The target is a RidA family protein from Bacteroidota.

Target sequence: MDANGQPSSADMRTQLLLTINNLEELIKSAGYDCKGIVRLNVYTTSVQDFFSTCMEVYQDFLHKHGIKQATPLLEVKGLFATLTVELEATVVR

Starting nanobody sequence: EVQLVESGGGLVQAGGSLRLSCVASGITDPIELWAWYRQPPGNERDWVATILGEEPYYADSVKGRFTVSRDNAKNTLYLQMNSLEPEDTATYYCWDQDNLIWGQGTLVTVSS

Structure prediction before any mutation:
Amino acid sequence: MDANGQPSSADMRTQLLLTINNLEELIKSAGYDCKGIVRLNVYTTSVQDFFSTCMEVYQDFLHKHGIKQATPLLEVKGLFATLTVELEATVVR
Amino acid sequence: EVQLVESGGGLVQAGGSLRLSCVASGITDPIELWAWYRQPPGNERDWVATILGEEPYYADSVKGRFTVSRDNAKNTLYLQMNSLEPEDTATYYCWDQDNLIWGQGTLVTVSS
Repeated sequence: MDANGQPSSADMRTQLLLTINNLEELIKSAGYDCKGIVRLNVYTTSVQDFFSTCMEVYQDFLHKHGIKQATPLLEVKGLFATLTVELEATVVR
Repeated sequence: EVQLVESGGGLVQAGGSLRLSCVASGITDPIELWAWYRQPPGNERDWVATILGEEPYYADSVKGRFTVSRDNAKNTLYLQMNSLEPEDTATYYCWDQDNLIWGQGTLVTVSS
């Protein structure tokens, strides 16, 4: 979502950066740490585009937090509005 | 310990072909997401091709010229590179998403 509460029209890489930042903030505000992520699902409208533009960003995120669990990558027909990528995390203390 | 070892790199003239191999050792299950990247001299690492399960995906710059494949009996990922161009010169790396590891790389030099 952009600052006006509208779905972002940014490219997939930019959407991933925003989604990562939002996820990190959500985990922290709930009293958890990203190192506690034990499952991380990636939903994308195009695995081709994800491989082309997003893998470096995603790999850096995993490395930053020491995430060592395999992370499913799932291609879906669509997401909310103009979103092309979403993250879903399961976190433990 | 999981390890990836790339091989098959070398010097080749433009228009030529090479086949790269990446052998995985220490794995307990077949790798689900297995990929080739390349790092041209003085540049960042770029995505080349991925096999996800049995389905191949390619960067636009190599589509139609490169073929990624796998042999699960040998725990080996392949990259067949045809119609090579000088712009394909790079160190080629194997990436295992399941175990989050890189290989050491194999150098491909394409001369004009």

All structures and binding effects described here are computed, not measured.

## Mutant 1

In the binder, Leu52 (CDR2) has no stable target contact, while Leu100 (CDR3) rests against target Leu62 and Lys68. What is the expected binding outcome of p.Leu52Ala/p.Leu100Thr?

Prediction: Probably diminished binding. Thr100 keeps only target Leu62, and binder Gln97 loses its hydrogen bond to target Thr71. These losses may outweigh new contacts from binder Tyr37 and Trp95 to target Met55. The starting design remains the current lead.

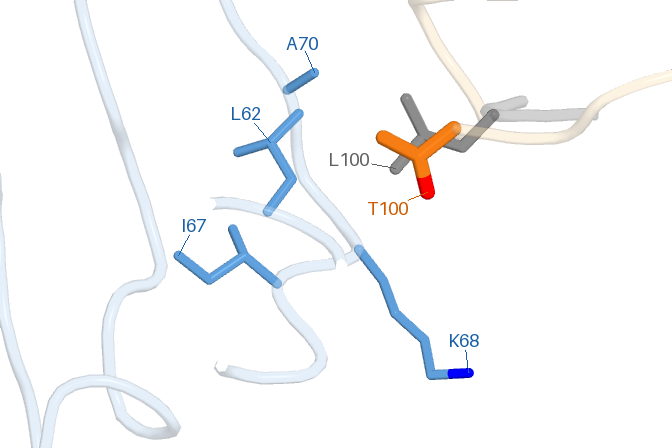
The p.Leu100Thr replacement, with the old side chain gray, the new one orange, and target Leu62, Ile67, Lys68 and Ala70 blue. Here and below, any dashes link polar atoms that lie close in one sampled model; some don't hold up in repeat predictions, and the text doesn't count them.

## Mutant 2

Binder Tyr57 (CDR2) lies against target Val47 and Phe51. Does p.Tyr57Met confer improved recognition of the target?

Prediction: No, recognition worsens greatly, and no reliable binding pose emerges. In this background, the aromatic ring may be needed to cover those hydrophobic residues.

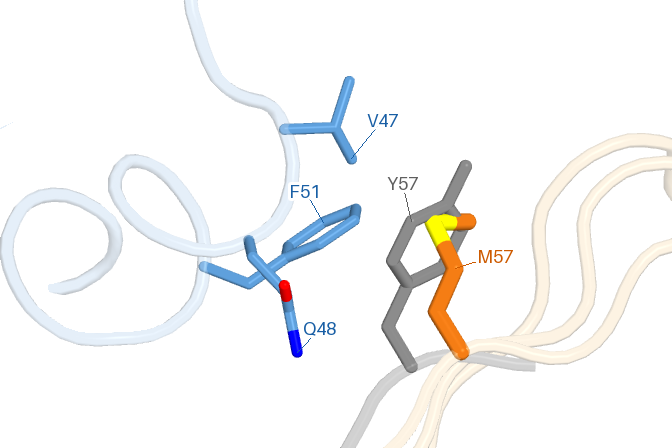
The p.Tyr57Met site with target Val47, Gln48 and Phe51.

## Mutant 3

Binder Leu52 lacks a steady partner, and binder Tyr58 (CDR2) hydrogen-bonds through its backbone to target Gln48. Is binding diminished in the p.Leu52Ile/p.Tyr58Phe mutant?

Prediction: Yes, diminished. Ile52 reaches target Phe51 and Phe58 keeps the backbone bond, so the contacts do not explain the decline.

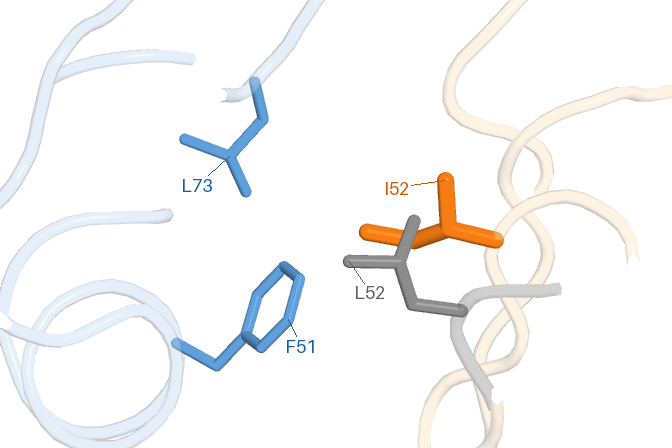
The p.Leu52Ile site with target Phe51 and Leu73.

## Mutant 4

Binder Thr50 (CDR2) touches target Phe51. What would you expect p.Thr50Val to do to binding strength, if anything?

Prediction: Probably weaken it. The mutant cannot be placed confidently on the target. Valine removes the hydroxyl without adding reach, which may be a poor trade.

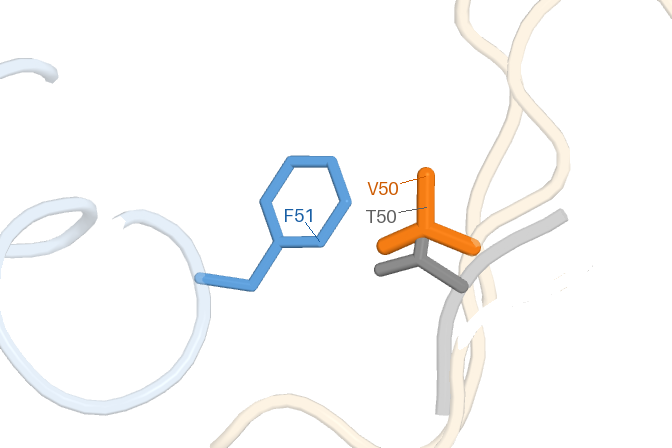
The p.Thr50Val site with target Phe51.

## Mutant 5

Binder Leu52 has no lasting contact, Gln97 (CDR3) hydrogen-bonds to target Thr71, and Leu100 touches target Leu62 and Lys68. Will the target be bound less tightly after p.Leu52Tyr/p.Gln97Trp/p.Leu100Gln?

Prediction: No, more tightly, and this mutant becomes the current lead. Trp97 nestles among target Phe50, Met55, Tyr58 and Leu73 and hydrogen-bonds to the Thr71 backbone. Tyr52 bonds to the backbone of target Leu73, Gln100 retains target Leu62, and binder Tyr37 and Trp95 gain target Met55. Aromatics that also donate hydrogen bonds plausibly suit this hydrophobic surface edged by exposed backbone, though no single replacement can take the credit.

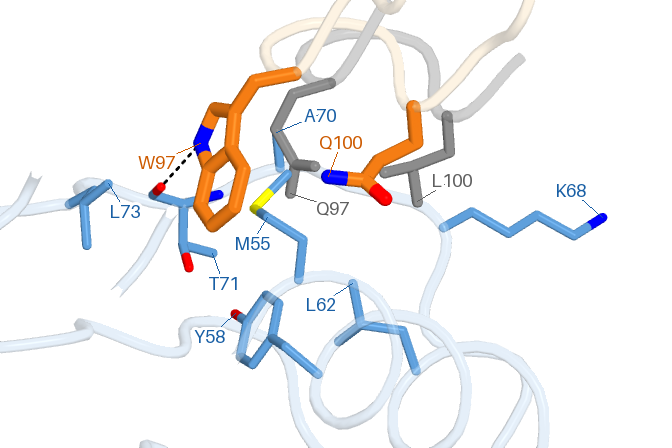
The p.Gln97Trp/p.Leu100Gln sites with target residues including Met55, Tyr58, Leu62, Thr71 and Leu73.

## Mutant 6

Binder Leu33 (CDR1) contacts target Phe51 and Leu73, and binder Tyr57 covers target Val47 and Phe51. Does p.Leu33Ala/p.Tyr57Met tend to improve or spoil binding?

Prediction: It tends to improve it, and both replacements join the current lead. Ala33 keeps target Phe51, while Met57 meets target Val47 and Gln48. Binder Ala35 and Tyr37 gain target Phe51 and binder Tyr52 gains target Val47, although binder Tyr58 loses its backbone bond. Less bulk may let Phe51 settle closer. Since p.Tyr57Met alone fares badly in the starting design, its effect apparently depends on its neighbours.

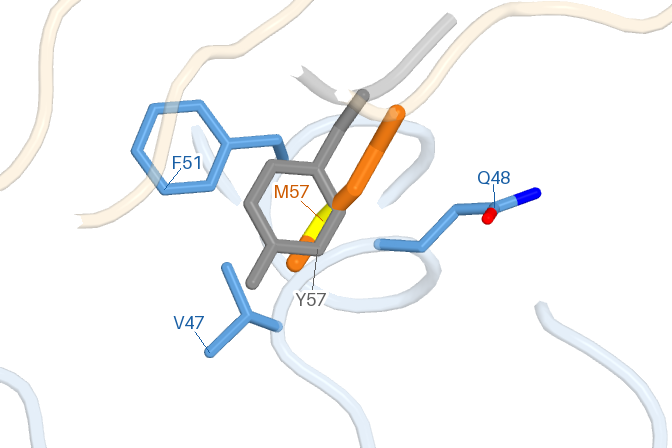
The p.Tyr57Met site with target Val47, Gln48 and Phe51.

## Mutant 7

Binder Tyr58 grazes target Gln48, and binder Asp98 (CDR3) only brushes target Ala70. What is the expected binding outcome of p.Tyr58Met/p.Asp98His?

Prediction: Probably diminished binding. Met58 stays marginal and His98 sits more fully against target Ala70, which leaves the decline unexplained.

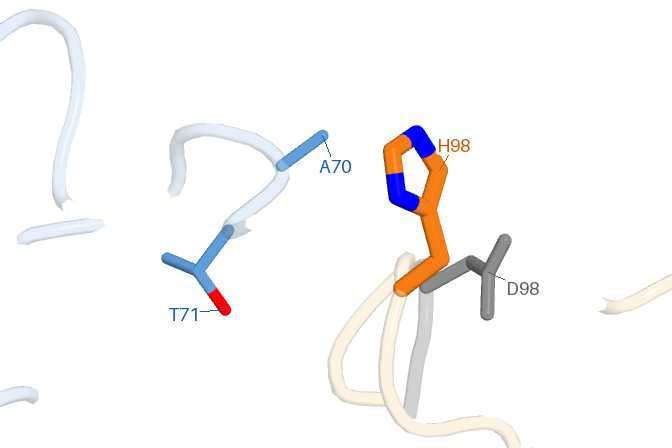
The p.Asp98His site with target Ala70 and Thr71.

## Mutant 8

Binder Thr50 touches target Phe51, and binder Tyr58 skims target Gln48. Binder Tyr52 contacts target Val47 and hydrogen-bonds to the backbone of target Leu73 and Glu75. Does p.Thr50Leu/p.Tyr52Ile/p.Tyr58Lys confer improved recognition?

Prediction: No, recognition worsens. Leu50 and Lys58 keep the old contacts, but Ile52 holds only target Val47. Binder Ala33 loses target Phe51, and binder Met57 loses target Val47. Isoleucine's inability to form tyrosine's hydrogen bonds is a likely contributor.

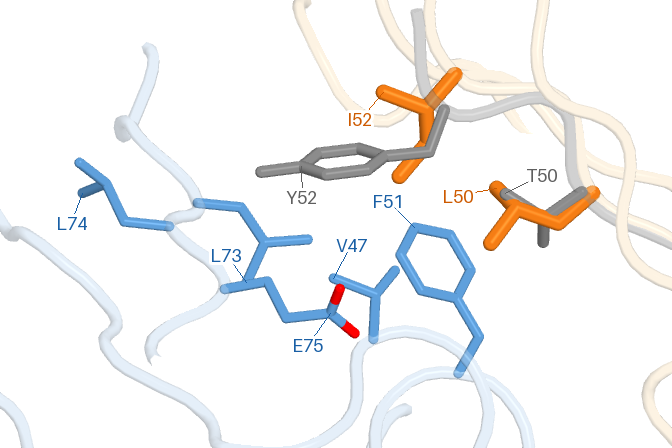
The p.Thr50Leu/p.Tyr52Ile sites with target Val47, Phe51, Leu73, Leu74 and Glu75.

## Mutant 9

Binder Trp95 (CDR3) lies against target Phe51, Met55 and Gln59. Is binding diminished in the p.Trp95Asp mutant?

Prediction: Yes, greatly diminished. Asp95 hardly reaches target Met55 and Gln59, and binder Ala33, Ala35 and Tyr37 all lose target Phe51. A small, charged side chain probably cannot cover this largely hydrophobic helical face.

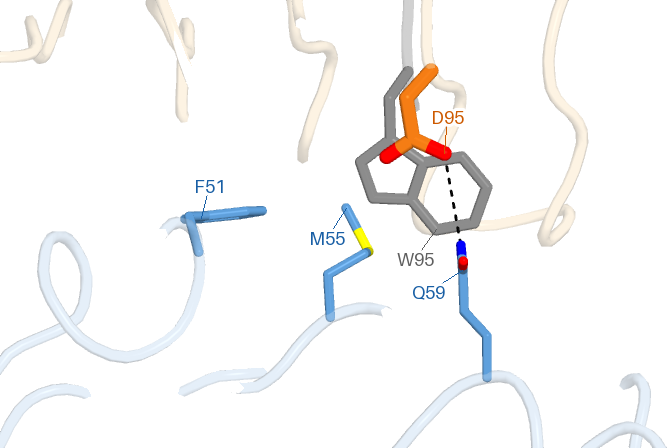
The p.Trp95Asp site with target Phe51, Met55 and Gln59.

## Mutant 10

Binder Tyr52 bonds to the target strand at Leu73 and Glu75 and touches Val47. Binder Met57 meets target Val47 and Gln48, and binder Gln100 meets target Leu62. What would you expect p.Tyr52Gln/p.Met57Tyr/p.Gln100Asn to do to binding strength?

Prediction: Probably weaken it sharply. Gln52 keeps only the bond to target Leu73, Tyr57 touches only target Val47, and Asn100 retains target Leu62. Binder Ala33, Ala35 and Tyr37 lose target Phe51, suggesting a poorer fit around that ring.

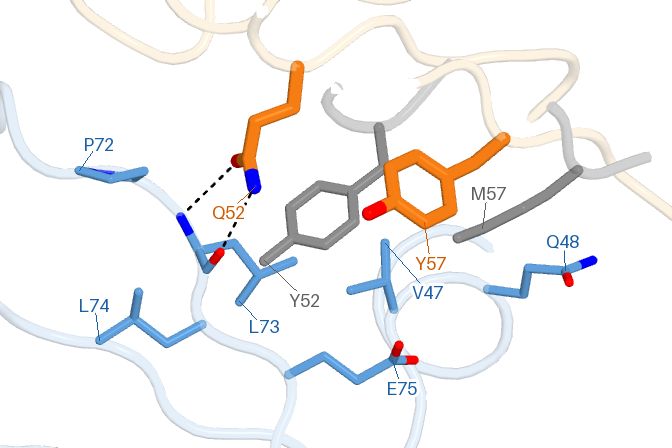
The p.Tyr52Gln/p.Met57Tyr sites with target residues including Val47, Gln48, Leu73 and Glu75.

## Mutant 11

In the binder, Thr50 contacts target Phe51, Tyr52 engages target Val47, Leu73 and Glu75, and Asn99 (CDR3) has no regular partner. Will the target be bound less tightly after p.Thr50Val/p.Tyr52Arg/p.Asn99Asp?

Prediction: Yes, far less tightly. Val50 keeps target Phe51 and Asp99 stays unengaged, but Arg52 lacks the bond to target Glu75 and binder Ala33 loses target Phe51. Both losses may matter, as may valine, which is unfavorable alone in the starting design.

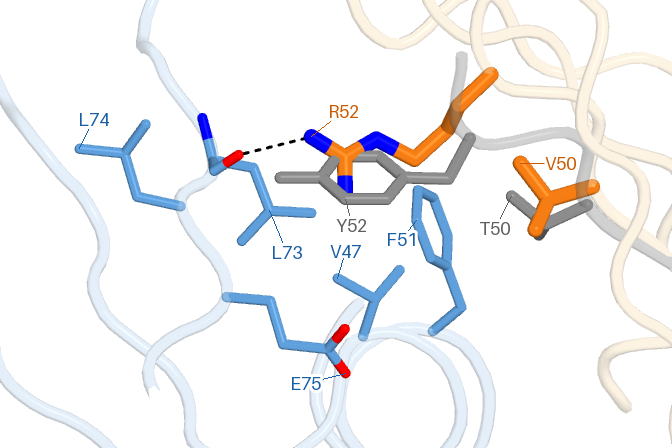
The p.Thr50Val/p.Tyr52Arg sites with target Val47, Phe51, Leu73, Leu74 and Glu75.

## Mutant 12

Binder Tyr52 leans on target Val47 while bonding to the backbone of target Leu73 and Glu75. Does p.Tyr52Glu tend to improve or spoil binding?

Prediction: It tends to spoil it severely, leaving no dependable pose. Glutamate lacks the ring and the donor hydroxyl, and its charge may repel target Glu75.

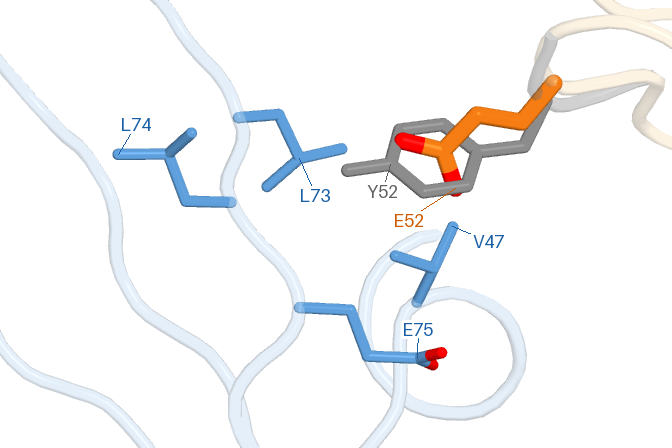
The p.Tyr52Glu mutant overlaid on the earlier design's pose, with target Val47, Leu73, Leu74 and Glu75.

## Mutant 13

In the binder, Ile31 (CDR1) has no stable contact, Met57 touches target Val47 and Gln48, and Gln100 touches target Leu62. What is the expected binding outcome of p.Ile31Pro/p.Met57Leu/p.Gln100Asn?

Prediction: Probably diminished binding. Pro31 remains unengaged, Leu57 loses target Gln48, and Asn100 adds a hydrogen bond to target Gln59. Binder Tyr58 regains its backbone bond, but binder Ala35 and Trp97 lose target Phe51 and Met55, respectively. Lost packing may outweigh the gains.

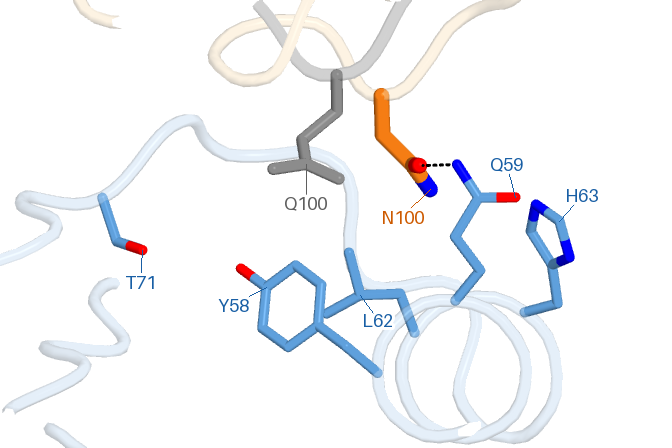
The p.Gln100Asn site with target Tyr58, Gln59, Leu62, His63 and Thr71.

## Mutant 14

Binder Thr50 rests against target Phe51. Does p.Thr50Leu confer improved recognition of the target?

Prediction: Yes, recognition improves, and Leu50 joins the current lead. It spans target Val47 and Phe51. Reach seems to matter as well as hydrophobicity, since the shorter valine does not help. In mutant 8, the accompanying replacements probably mask leucine's benefit.

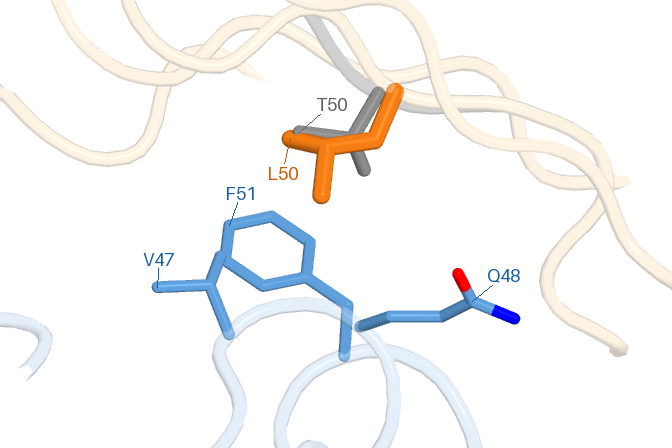
The p.Thr50Leu site with target Val47, Gln48 and Phe51.

## Mutant 15

Binder Pro30 (CDR1) makes no persistent target contact. Is binding diminished in the p.Pro30Ile mutant?

Prediction: No, it is about the same. Ile30 likewise finds no partner, probably because it lies outside the interface. The current lead keeps proline.

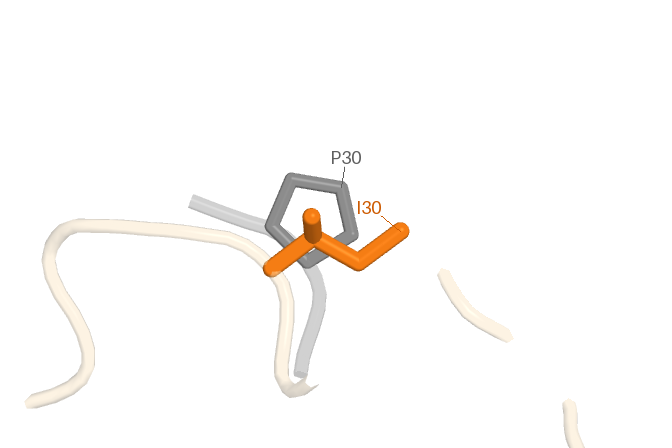
The p.Pro30Ile site, with no target residue near enough to draw.

## Mutant 16

Binder Trp97 sits among target Val42, Phe50, Phe51, Met55, Tyr58 and Leu73, and bonds to the backbone of target Thr71. What would you expect p.Trp97Gln to do to binding strength?

Prediction: Probably weaken it greatly. No trustworthy pose is found. Glutamine can hydrogen-bond but presumably cannot fill this hydrophobic pocket, which supports a major role for tryptophan.

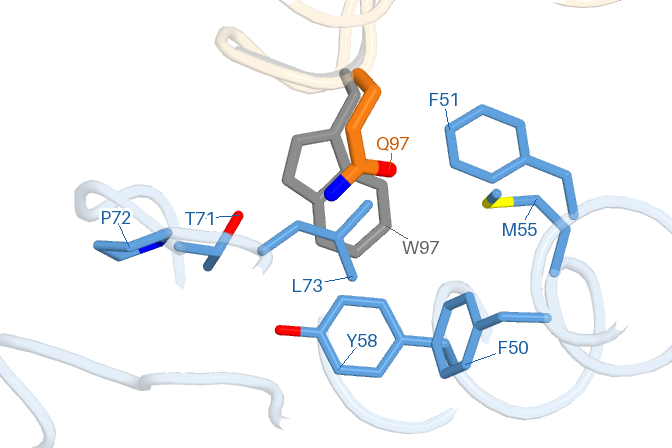
The p.Trp97Gln mutant overlaid on the earlier design's pose, with target residues including Phe50, Met55, Tyr58, Thr71 and Leu73.

## Mutant 17

In the binder, Leu50 spans target Val47 and Phe51, Tyr52 engages target Val47, Leu73 and Glu75, and Gln100 touches target Leu62. Will the target be bound less tightly after p.Leu50Thr/p.Tyr52Leu/p.Gln100Asn?

Prediction: Yes, far less tightly. The binder shifts position: Thr50 keeps only target Phe51, Leu52 just grazes target Thr71 and Leu73, and Asn100 disengages. Despite new contacts elsewhere, binder Ala33, Ala35 and Tyr37 lose target Phe51. Removing both tyrosine's bonds and Leu50's reach may unseat CDR2.

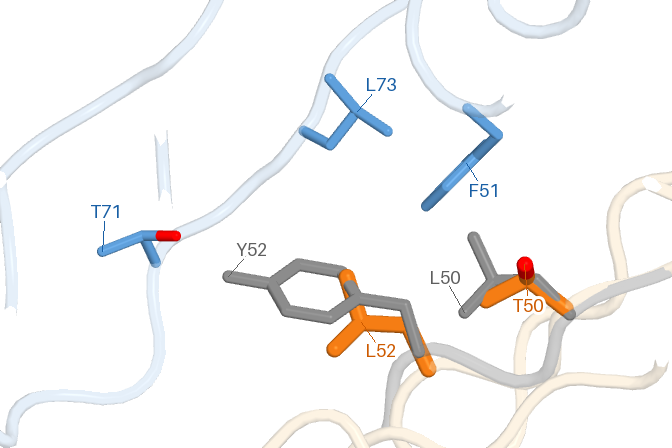
The p.Leu50Thr/p.Tyr52Leu sites, with the old binder overlaid on the new pose beside target Phe51, Thr71 and Leu73.

## Mutant 18

Binder Ala35 (CDR1) touches target Phe51, and binder Trp95 covers target Phe51, Met55 and Gln59. Does p.Ala35Ile/p.Trp95Ser tend to improve or spoil binding?

Prediction: It tends to spoil it severely. Ile35 keeps target Phe51, but Ser95 makes no lasting contact. Binder Tyr37 loses its packing and hydrogen bond with target Phe51, and binder Trp97 loses target Val42. As with aspartate at this position, removing the large ring is a likely cause, though Ile35 may also crowd the site.

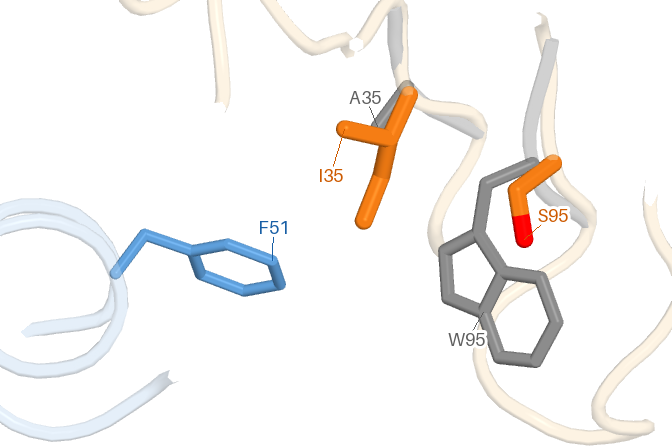
The p.Ala35Ile/p.Trp95Ser sites, with the old binder overlaid on the new pose beside target Phe51.

## Which design comes out best?

Mutant 14 is best overall, carrying p.Leu33Ala/p.Thr50Leu/p.Leu52Tyr/p.Tyr57Met/p.Gln97Trp/p.Leu100Gln. It is predicted to bind far better than the starting design, with moderate confidence in the modelled interface.

Final sequence: EVQLVESGGGLVQAGGSLRLSCVASGITDPIEAWAWYRQPPGNERDWVALIYGEEPMYADSVKGRFTVSRDNAKNTLYLQMNSLEPEDTATYYCWDWDNQIWGQGTLVTVSS

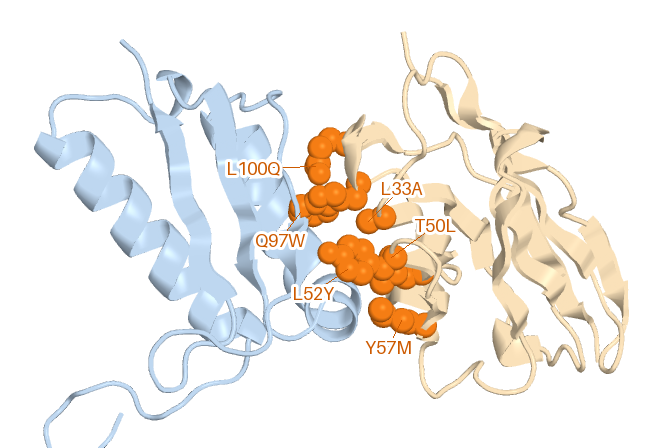
The final complex, with the target pale blue, the binder pale orange, and side chains that differ from the start as orange spheres.

## What does this target want from a binder?

The predictions favor a close hydrophobic fit around target Phe51. The binder supplies it with small Ala33 and Ala35, a longer aliphatic Leu50, and aromatic Tyr37, Trp47 and Trp95.

They also favor aromatics that both pack and hydrogen-bond to the target backbone: Trp97 in the pocket beside target Thr71, and Tyr52 along the target strand at Leu73 and Glu75. Binder Met57 and Gln100 are accommodated but, like Ala33, are favored only as parts of combined replacements.

The predictions argue against small or polar replacements for binder Trp95 and Trp97, valine at binder position 50, and giving up Tyr52, particularly for an acid near target Glu75. Extra peripheral contacts are not expected to make up for looser packing around target Phe51.